# Side-chain choices in a minibinder for a nuclear transport factor 2 family protein

The site on this nuclear transport factor 2 family protein from Actinomycetes posed a problem of mixed chemistry. A binder had to cover alanines, prolines and larger hydrophobic groups while accommodating exposed backbone, glutamates and arginines, all of which are costly to strip of water without a new partner.

Target sequence: MSTDDIATRYVALWNEAEPTARRTRIEELFAVDGMQVLVDPPAEARKAAAELAIPAPPLGVHGYDALDRRVTRAYEMFLASGEYVFAAAGPAVELPANTVGVAWTMNRRDDGTPQGGGFDLLALDADGRIVSDHQFIEGSR

Starting binder, 64 residues: SPKEIRKMSKGERIKLLKKVLKKIADEAKKRGIDIYSQEFNEFASEIGEKYSLWFLYPSFYFLD

Here is the predicted structure of the unmutated complex.
């Protein structure tokens, strides 16, 4: 599987509106025990956690059911209104240790203006399936 | 719910965030979970999934 193909397929997962197709994309992209984690909590979470004397938790999910819930809820929150779409922000980047970097944006559909974005580090197994997805979200507004 | 969080102001989302994080902190203390351990990260992720942290974190980047 080419690096360009995985970036396109990865973004297409998050844009997938149909629940059965979404689940199929997850099972095609991720290893059976694959995981995703939101690595870098936003400043608001870091501040609130510091007030409670805990570290701001990195939020992770493991396995197809949890991945499906995470992707579904993100779609419902950000895309279901029709206002936004995710897009790859450049070509995928090959990295050591069978890892691929995917930069992406969330864009307004009406004029293409980015509202935010992020970067994911996708560690792949020998079959090219995602074993771990470390996600970093960056705001642009 | 995602629809409810989308309607909330930033201040309301911060209030909810603090409430959920406080629940995580209190339960970790009650269970004796080391807050610097992987066990804490897994525990916090379970609570976060249950109580909308998965939406609250990105909302501060995309809705504001």
């Amino acid at each position: 599987m080419s690096t360009d193909d995985i970036a396109t397929r990865y973004v297409a997962l998050w844009n997938e509106a149909e629940p059965t197709a979404r689940r199929t994309r997850i099972e095609e992209l991720f290893a059976v025990d694959g995981m995703q984690v939101l690595v870098d909590p936003p400043a608001e979470a870091r501040k609130a956690a510091a007030e409670l004397a805990i570290p701001a938790p990195p939020l992770g999910v493991h396995g197809y059911d949890a991945l499906d819930r995470r992707v579904t809820r993100a779609y419902e929150m950000f895309l279901a209104s029709g206002e936004y779409v995710f897009a790859a922000a450049g070509p995928a980047v090959e990295l050591p240790a069978n890892t691929v970097g995917v930069a992406w944006t969330m864009n307004r559909r009406d004029d293409g203006t980015p509202q935010g974005g992020g970067f994911d580090l996708l560690a792949l197994d020998a079959d090219g399936r995602i074993v771990s997805d470390h996600q970093f979200i960056e705001g642009s507004r | 719910s995602p629809k409810e969080i989308r309607k909330m102001s930033k201040g309301e989302r911060i209030k909810l965030l603090k409430k959920v994080l406080k629940k995580i902190a209190d339960e970790a203390k009650k269970r004796g979970i080391d807050i610097y351990s992987q066990e804490f990260n897994e525990f916090a992720s379970e609570i976060g999934e249950k109580y909308s942290l998965w939406f609250l974190y990105p909302s501060f980047y995309f809705l504001d």

Nothing was measured at the bench: all structures and effects on binding were computed.

In the starting model, binder helix 1 lay against target M77, and helix 2 followed the target helix from E44 to L52. Helix 3 crossed the target segment from I54 to G60, while helix 4 reached target P42, L59, R70, F78 and I137. Each step edited the binder and was compared with the running best, initially the starting design.

1. With I14V and Y57L together, computed binding went down, and neither edit was kept. Valine still touched target E44, as isoleucine had. Binder Y57 had rested against target P41, P42, A45 and L59 and hydrogen-bonded to the backbone of target P57, whereas leucine reached only L59. Losing the ring and its hydroxyl was the likelier cause, although the edits were not separated.

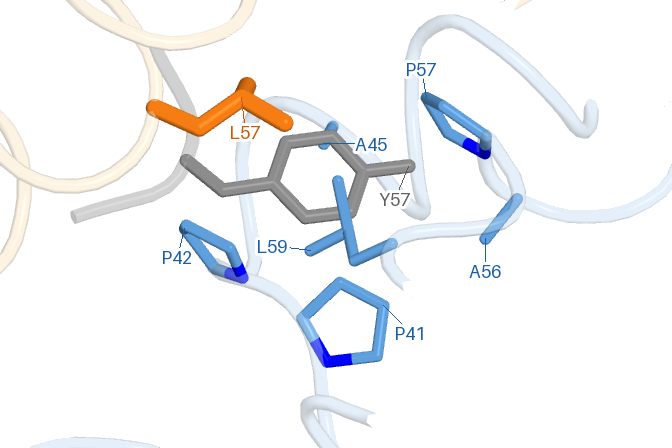
Y57L is shown with the old side chain in gray, the new one in orange, and target residues including P41, P42, P57 and L59 in blue. Only one of the repeated predictions is pictured each time, with dashes for its possible hydrogen bonds; the text follows the consensus of the predictions, so the two can differ.

2. The L21P variant was predicted to bind far more weakly. Binder L21 had fitted against target A48, A49 and P57, but the variant could not be placed reliably on the target. Proline lacks the amide hydrogen that a helix needs, so it probably distorted helix 2 as well as removing hydrophobic surface.

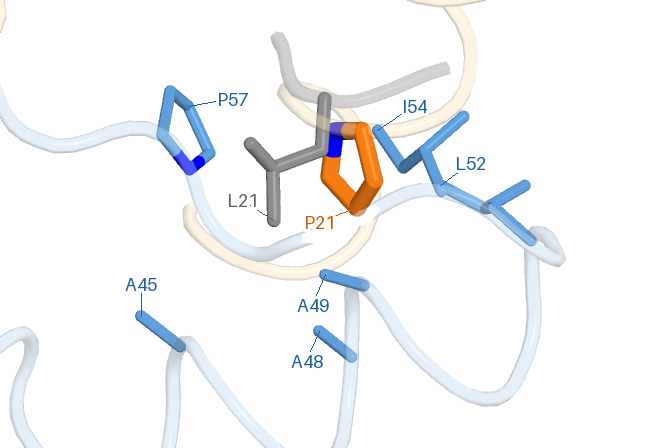
L21P is laid onto the earlier design's pose, near target A48, A49 and P57.

3. P2L left computed binding about the same and was not retained. Leucine met target E76 and M77 just as proline had, while binder I5 lost its contact with M77. Either nonpolar side chain seemed adequate near the binder's amino terminus.

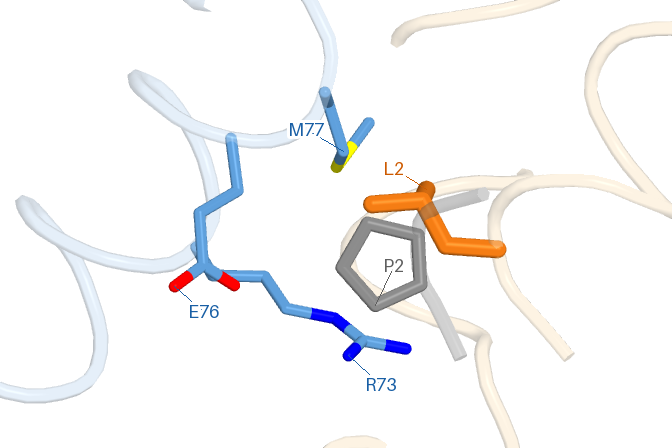
P2L is shown beside target R73, E76 and M77.

4. D64Q came out level in the prediction and was set aside. Neither aspartate nor glutamine at the binder's last position made lasting contact with the target, which may explain why the charge mattered little. A new salt bridge elsewhere, between binder E49 and target R73, brought no evident benefit.

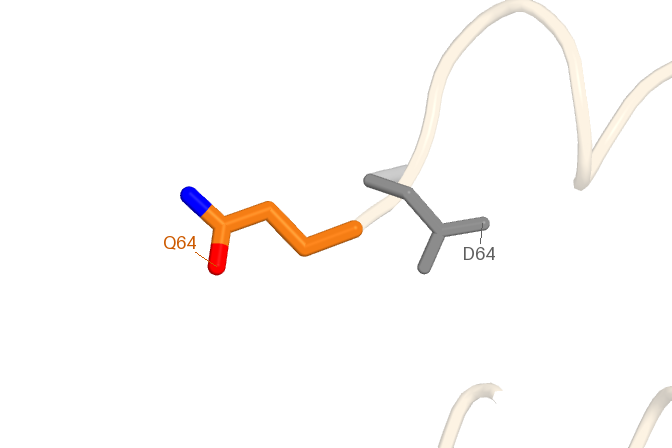
D64Q is shown with no target residue close enough to draw.

5. Combining Y57R with F62Y in helix 4 put the variant far behind in the prediction. Arginine touched target L38, P41 and P42 but gave up A45, L59 and the hydrogen bond to P57. The new tyrosine at binder position 62 bonded to the target backbone at G117 and E138, yet lost the phenylalanine's contacts with target F78, W104 and I137. Both edits brought more polar groups into hydrophobic surroundings, and either could have been costly.

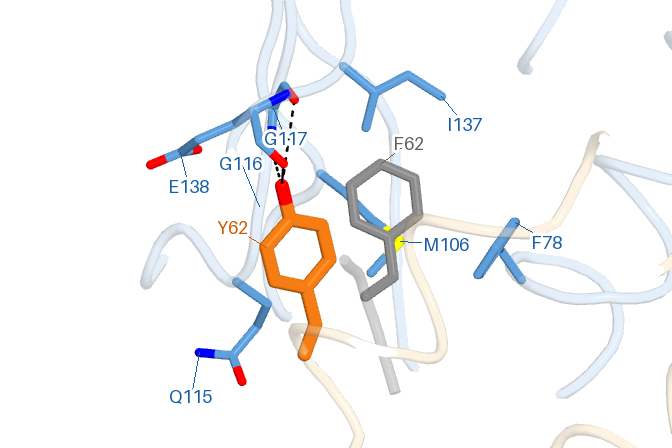
F62Y is shown among target F78, M106, G117, I137 and E138.

6. After E49Q in helix 3, computed binding was essentially unchanged, so glutamate stayed. Its salt bridge to target R69 had given way to hydrogen bonds with target R69 and R73, plus packing against R73. A neutral amide was apparently an acceptable partner for these arginines.

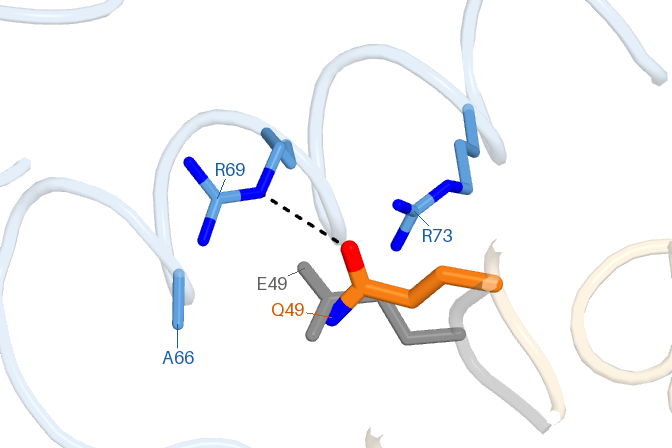
E49Q is shown with target A66, R69 and R73.

7. The F55Q variant was predicted to bind more tightly and became the running best. The phenylalanine in helix 4 had lain against target R73 and M77. Glutamine kept the M77 contact, and binder E49 now packed against R73 and formed a salt bridge with it. Removing the bulky ring may have freed the arginine for a better partner. The gain came even though binder L17 lost contact with target A48 and binder S45 lost its hydrogen bond to target P58.

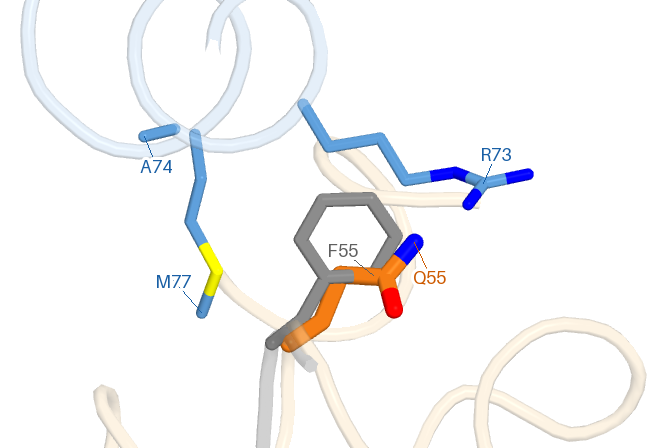
F55Q is shown next to target R73, A74 and M77.

8. Adding P2L and K10N made no appreciable difference to computed binding, and both were dropped. Leucine kept target E76 and M77 but not R73, which proline touched in the running best. In helix 2, asparagine only grazed target E44, where lysine had formed a salt bridge. That charge pair probably contributed little, unless the edits offset each other.

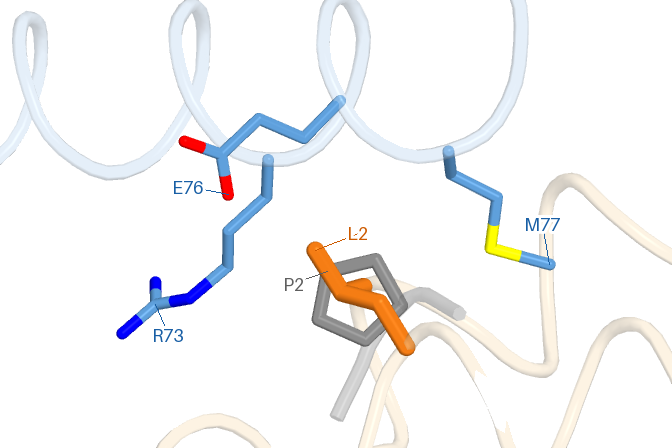
P2L is drawn against target R73, E76 and M77.

9. E42D and Y61K together came out ahead in the prediction and joined F55Q in the running best. Binder position 42 had no persistent target contact with either acid. At position 61, lysine kept the tyrosine's contacts with target P42, I137 and E138, but lost G139 and a hydrogen bond to the backbone of target D40. Its positive charge may have suited this acidic neighborhood, although no salt bridge appeared. The contacts did not explain the gain, and neither edit could be credited alone.

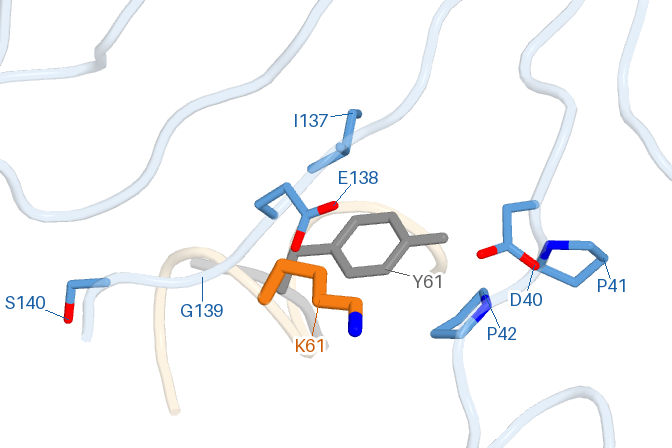
Y61K is shown near target D40, P42, I137, E138 and G139.

10. With S45F, computed binding went down sharply. The serine in helix 3 had sat against target G60 and hydrogen-bonded to its backbone. Phenylalanine spread over target V37, P58, L59 and G60 but could not make that bond, and binder D64 came close to the like-charged target E44. Broader contact was seemingly a poor exchange for a small polar group fitted closely to the backbone.

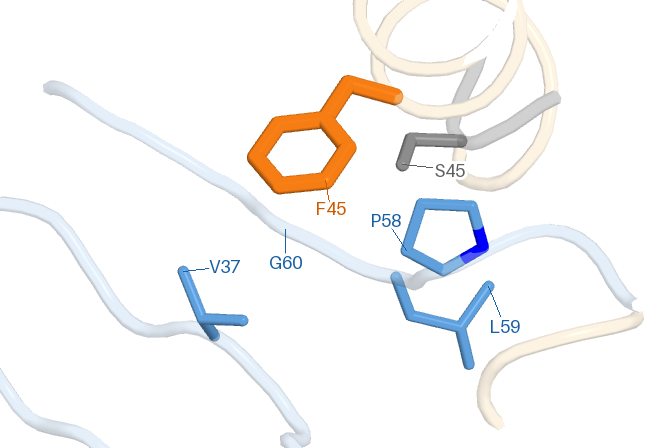
S45F is shown against target V37, P58, L59 and G60.

11. The A25I variant was predicted to bind much worse. The alanine in helix 2 had touched target I54, and isoleucine reached target L52 as well. Elsewhere, however, binder I14 and L17 lost contact with target E44, and binder I35 with target P55. The larger, branched side chain may have acted as a wedge, loosening the packing around it.

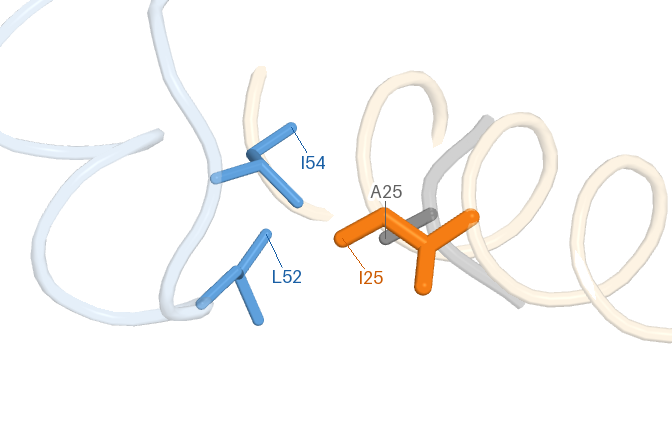
A25I is shown beside target L52 and I54.

12. Q55W came out behind in the prediction, so glutamine remained. Tryptophan lay against target R73 and M77, much as the original phenylalanine had, while binder R6 lost its packing against M77 and binder Y57 parted from target L38. Both aromatic residues had now fared worse than glutamine, suggesting that a large, rigid ring fitted this position poorly.

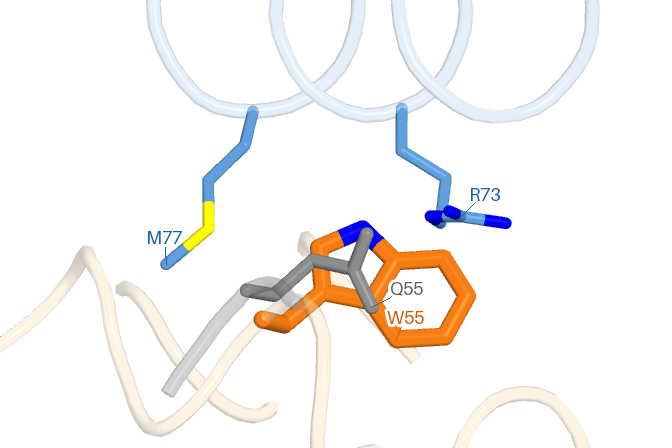
Q55W is shown with target R73 and M77.

13. Computed binding held steady with I5L, which was not carried forward. Both isomers touched target M77 from helix 1, so this hydrophobic contact appeared insensitive to where the side chain branched.

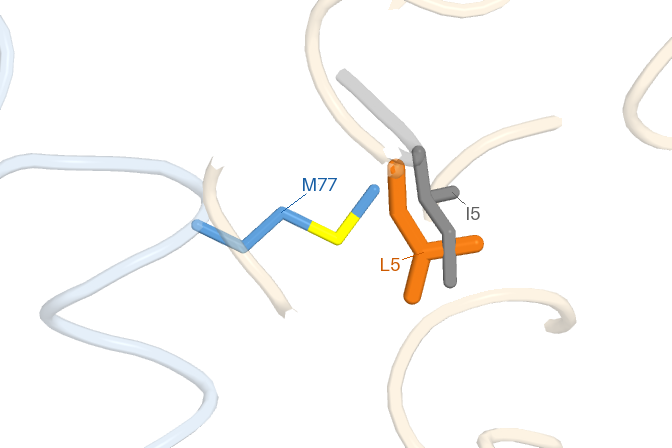
I5L is shown next to target M77.

14. Y57I was predicted to make the design bind far more weakly. Binder Y57 had nestled among target L38, P41, P42, A45 and L59 while bonding to the backbone of target P57. With isoleucine, no dependable bound arrangement emerged. This single edit supported the reading of step 1: an aliphatic side chain apparently could not replace tyrosine's combination of reach, flat surface and hydroxyl.

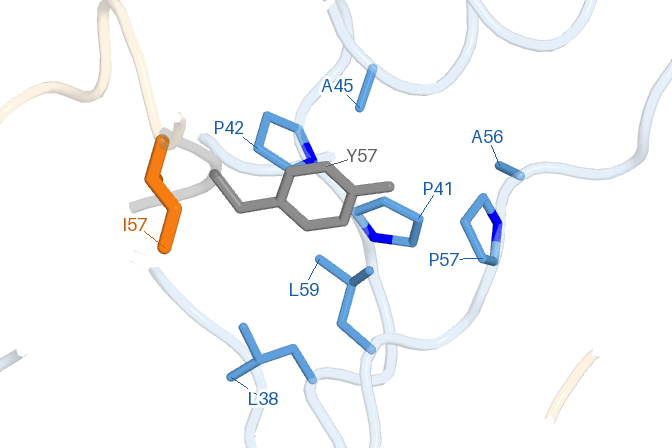
Y57I is shown among target L38, P41, P42, A45, P57 and L59.

15. With W54D, computed binding went up, and the edit entered the running best. The tryptophan in helix 4 had covered target L38, L59, G60, V61 and R70. Aspartate kept only L59 and R70 from that patch but formed salt bridges with target R70 and R73. Binder Q55 also gained contact with target A74, and binder P58 with target I137. Pairing with the arginines seemed to be worth more than the indole's broad surface.

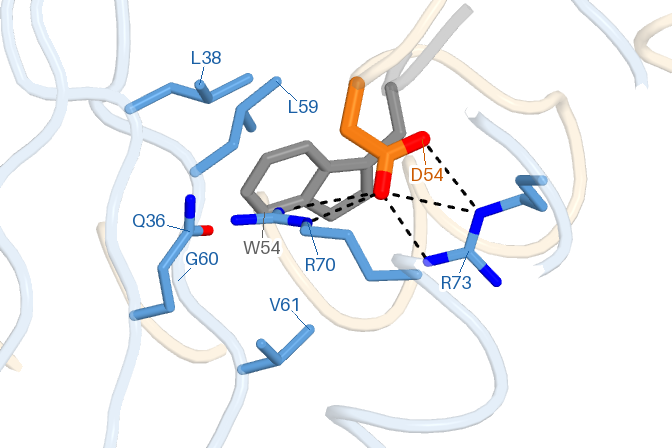
W54D is shown with target L38, L59, G60, V61, R70 and R73.

16. The Q55M variant was predicted to bind about equally well and was not adopted. Methionine touched target R73, A74 and M77, as glutamine did in the running best, and binder S45 regained its hydrogen bond to the backbone of target P58. A slender, flexible shape therefore seemed more important than polarity at binder position 55.

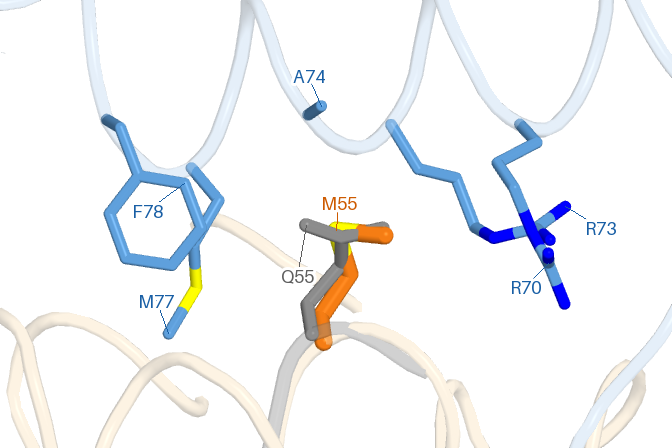
Q55M is shown near target R73, A74 and M77.

17. D54K came out far behind in the prediction. Lysine kept contact with target L59 and hydrogen-bonded to target Q36 and Q135, but it forfeited the aspartate's salt bridges and placed a positive charge near target R70. The binder shifted, and its E49 lost the salt bridge to target R69. This reversal strengthened the inference that complementary charge explained the aspartate's advantage.

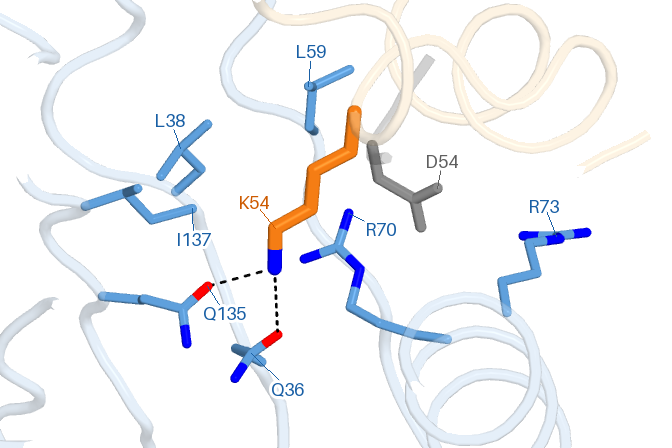
D54K is shown among target Q36, L59, R70, R73 and Q135.

18. When L21F was paired with F60L, computed binding went down steeply, and the running best stood. Binder L21 had packed against target A48, A49 and P57, and binder F60 against target P42 and E44. The variant's placement was too uncertain for new contacts to be read. Crowding at position 21 and the loss of a ring at position 60 were both plausible causes.

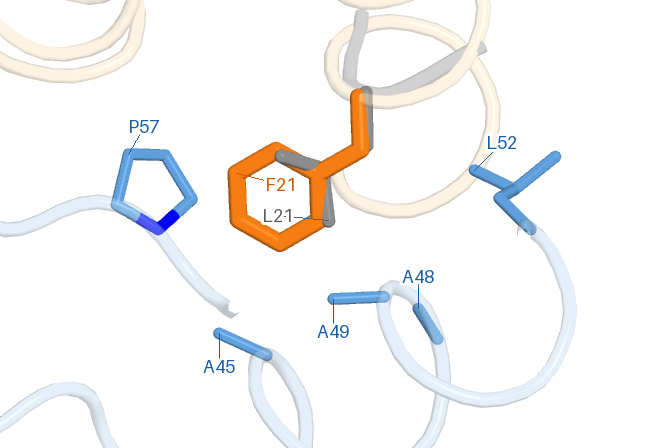
L21F is laid onto the earlier design's pose, beside target A48, A49, L52 and P57.

The best design overall was that of step 15, carrying E42D, W54D, F55Q and Y61K. It was predicted to bind far better than the starting design, and its interface was modelled with confidence.

Final sequence: SPKEIRKMSKGERIKLLKKVLKKIADEAKKRGIDIYSQEFNDFASEIGEKYSLDQLYPSFKFLD

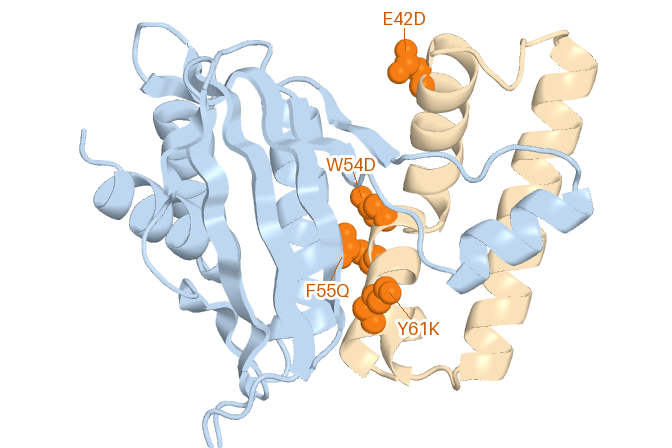
The whole final complex is shown with the target in pale blue, the binder in pale orange, and the side chains that differ from the start as orange spheres.

The predictions favored a binder whose helix 4 matched each patch of the target in turn. This meant aspartate at position 54 facing target R70 and R73, flexible glutamine or methionine at 55 beside target M77, and tyrosine at 57 among the target's prolines. Binder F62 lay against target F78, W104 and M106, and binder K61 against target I137 and E138, although the evidence for both came from paired edits. In helices 2 and 3, the favored design kept leucine at 21, a small alanine at 25 and a backbone-bonding serine at 45. Binder positions 2, 5, 10, 49 and 64 tolerated the alternatives tried.

The predictions disfavored positive charge at binder position 54, aromatic rings at 55, aliphatic replacements at 57, proline at 21, and added bulk at 25 or 45. Across this site, they rewarded a match in size and charge more reliably than a larger area of contact.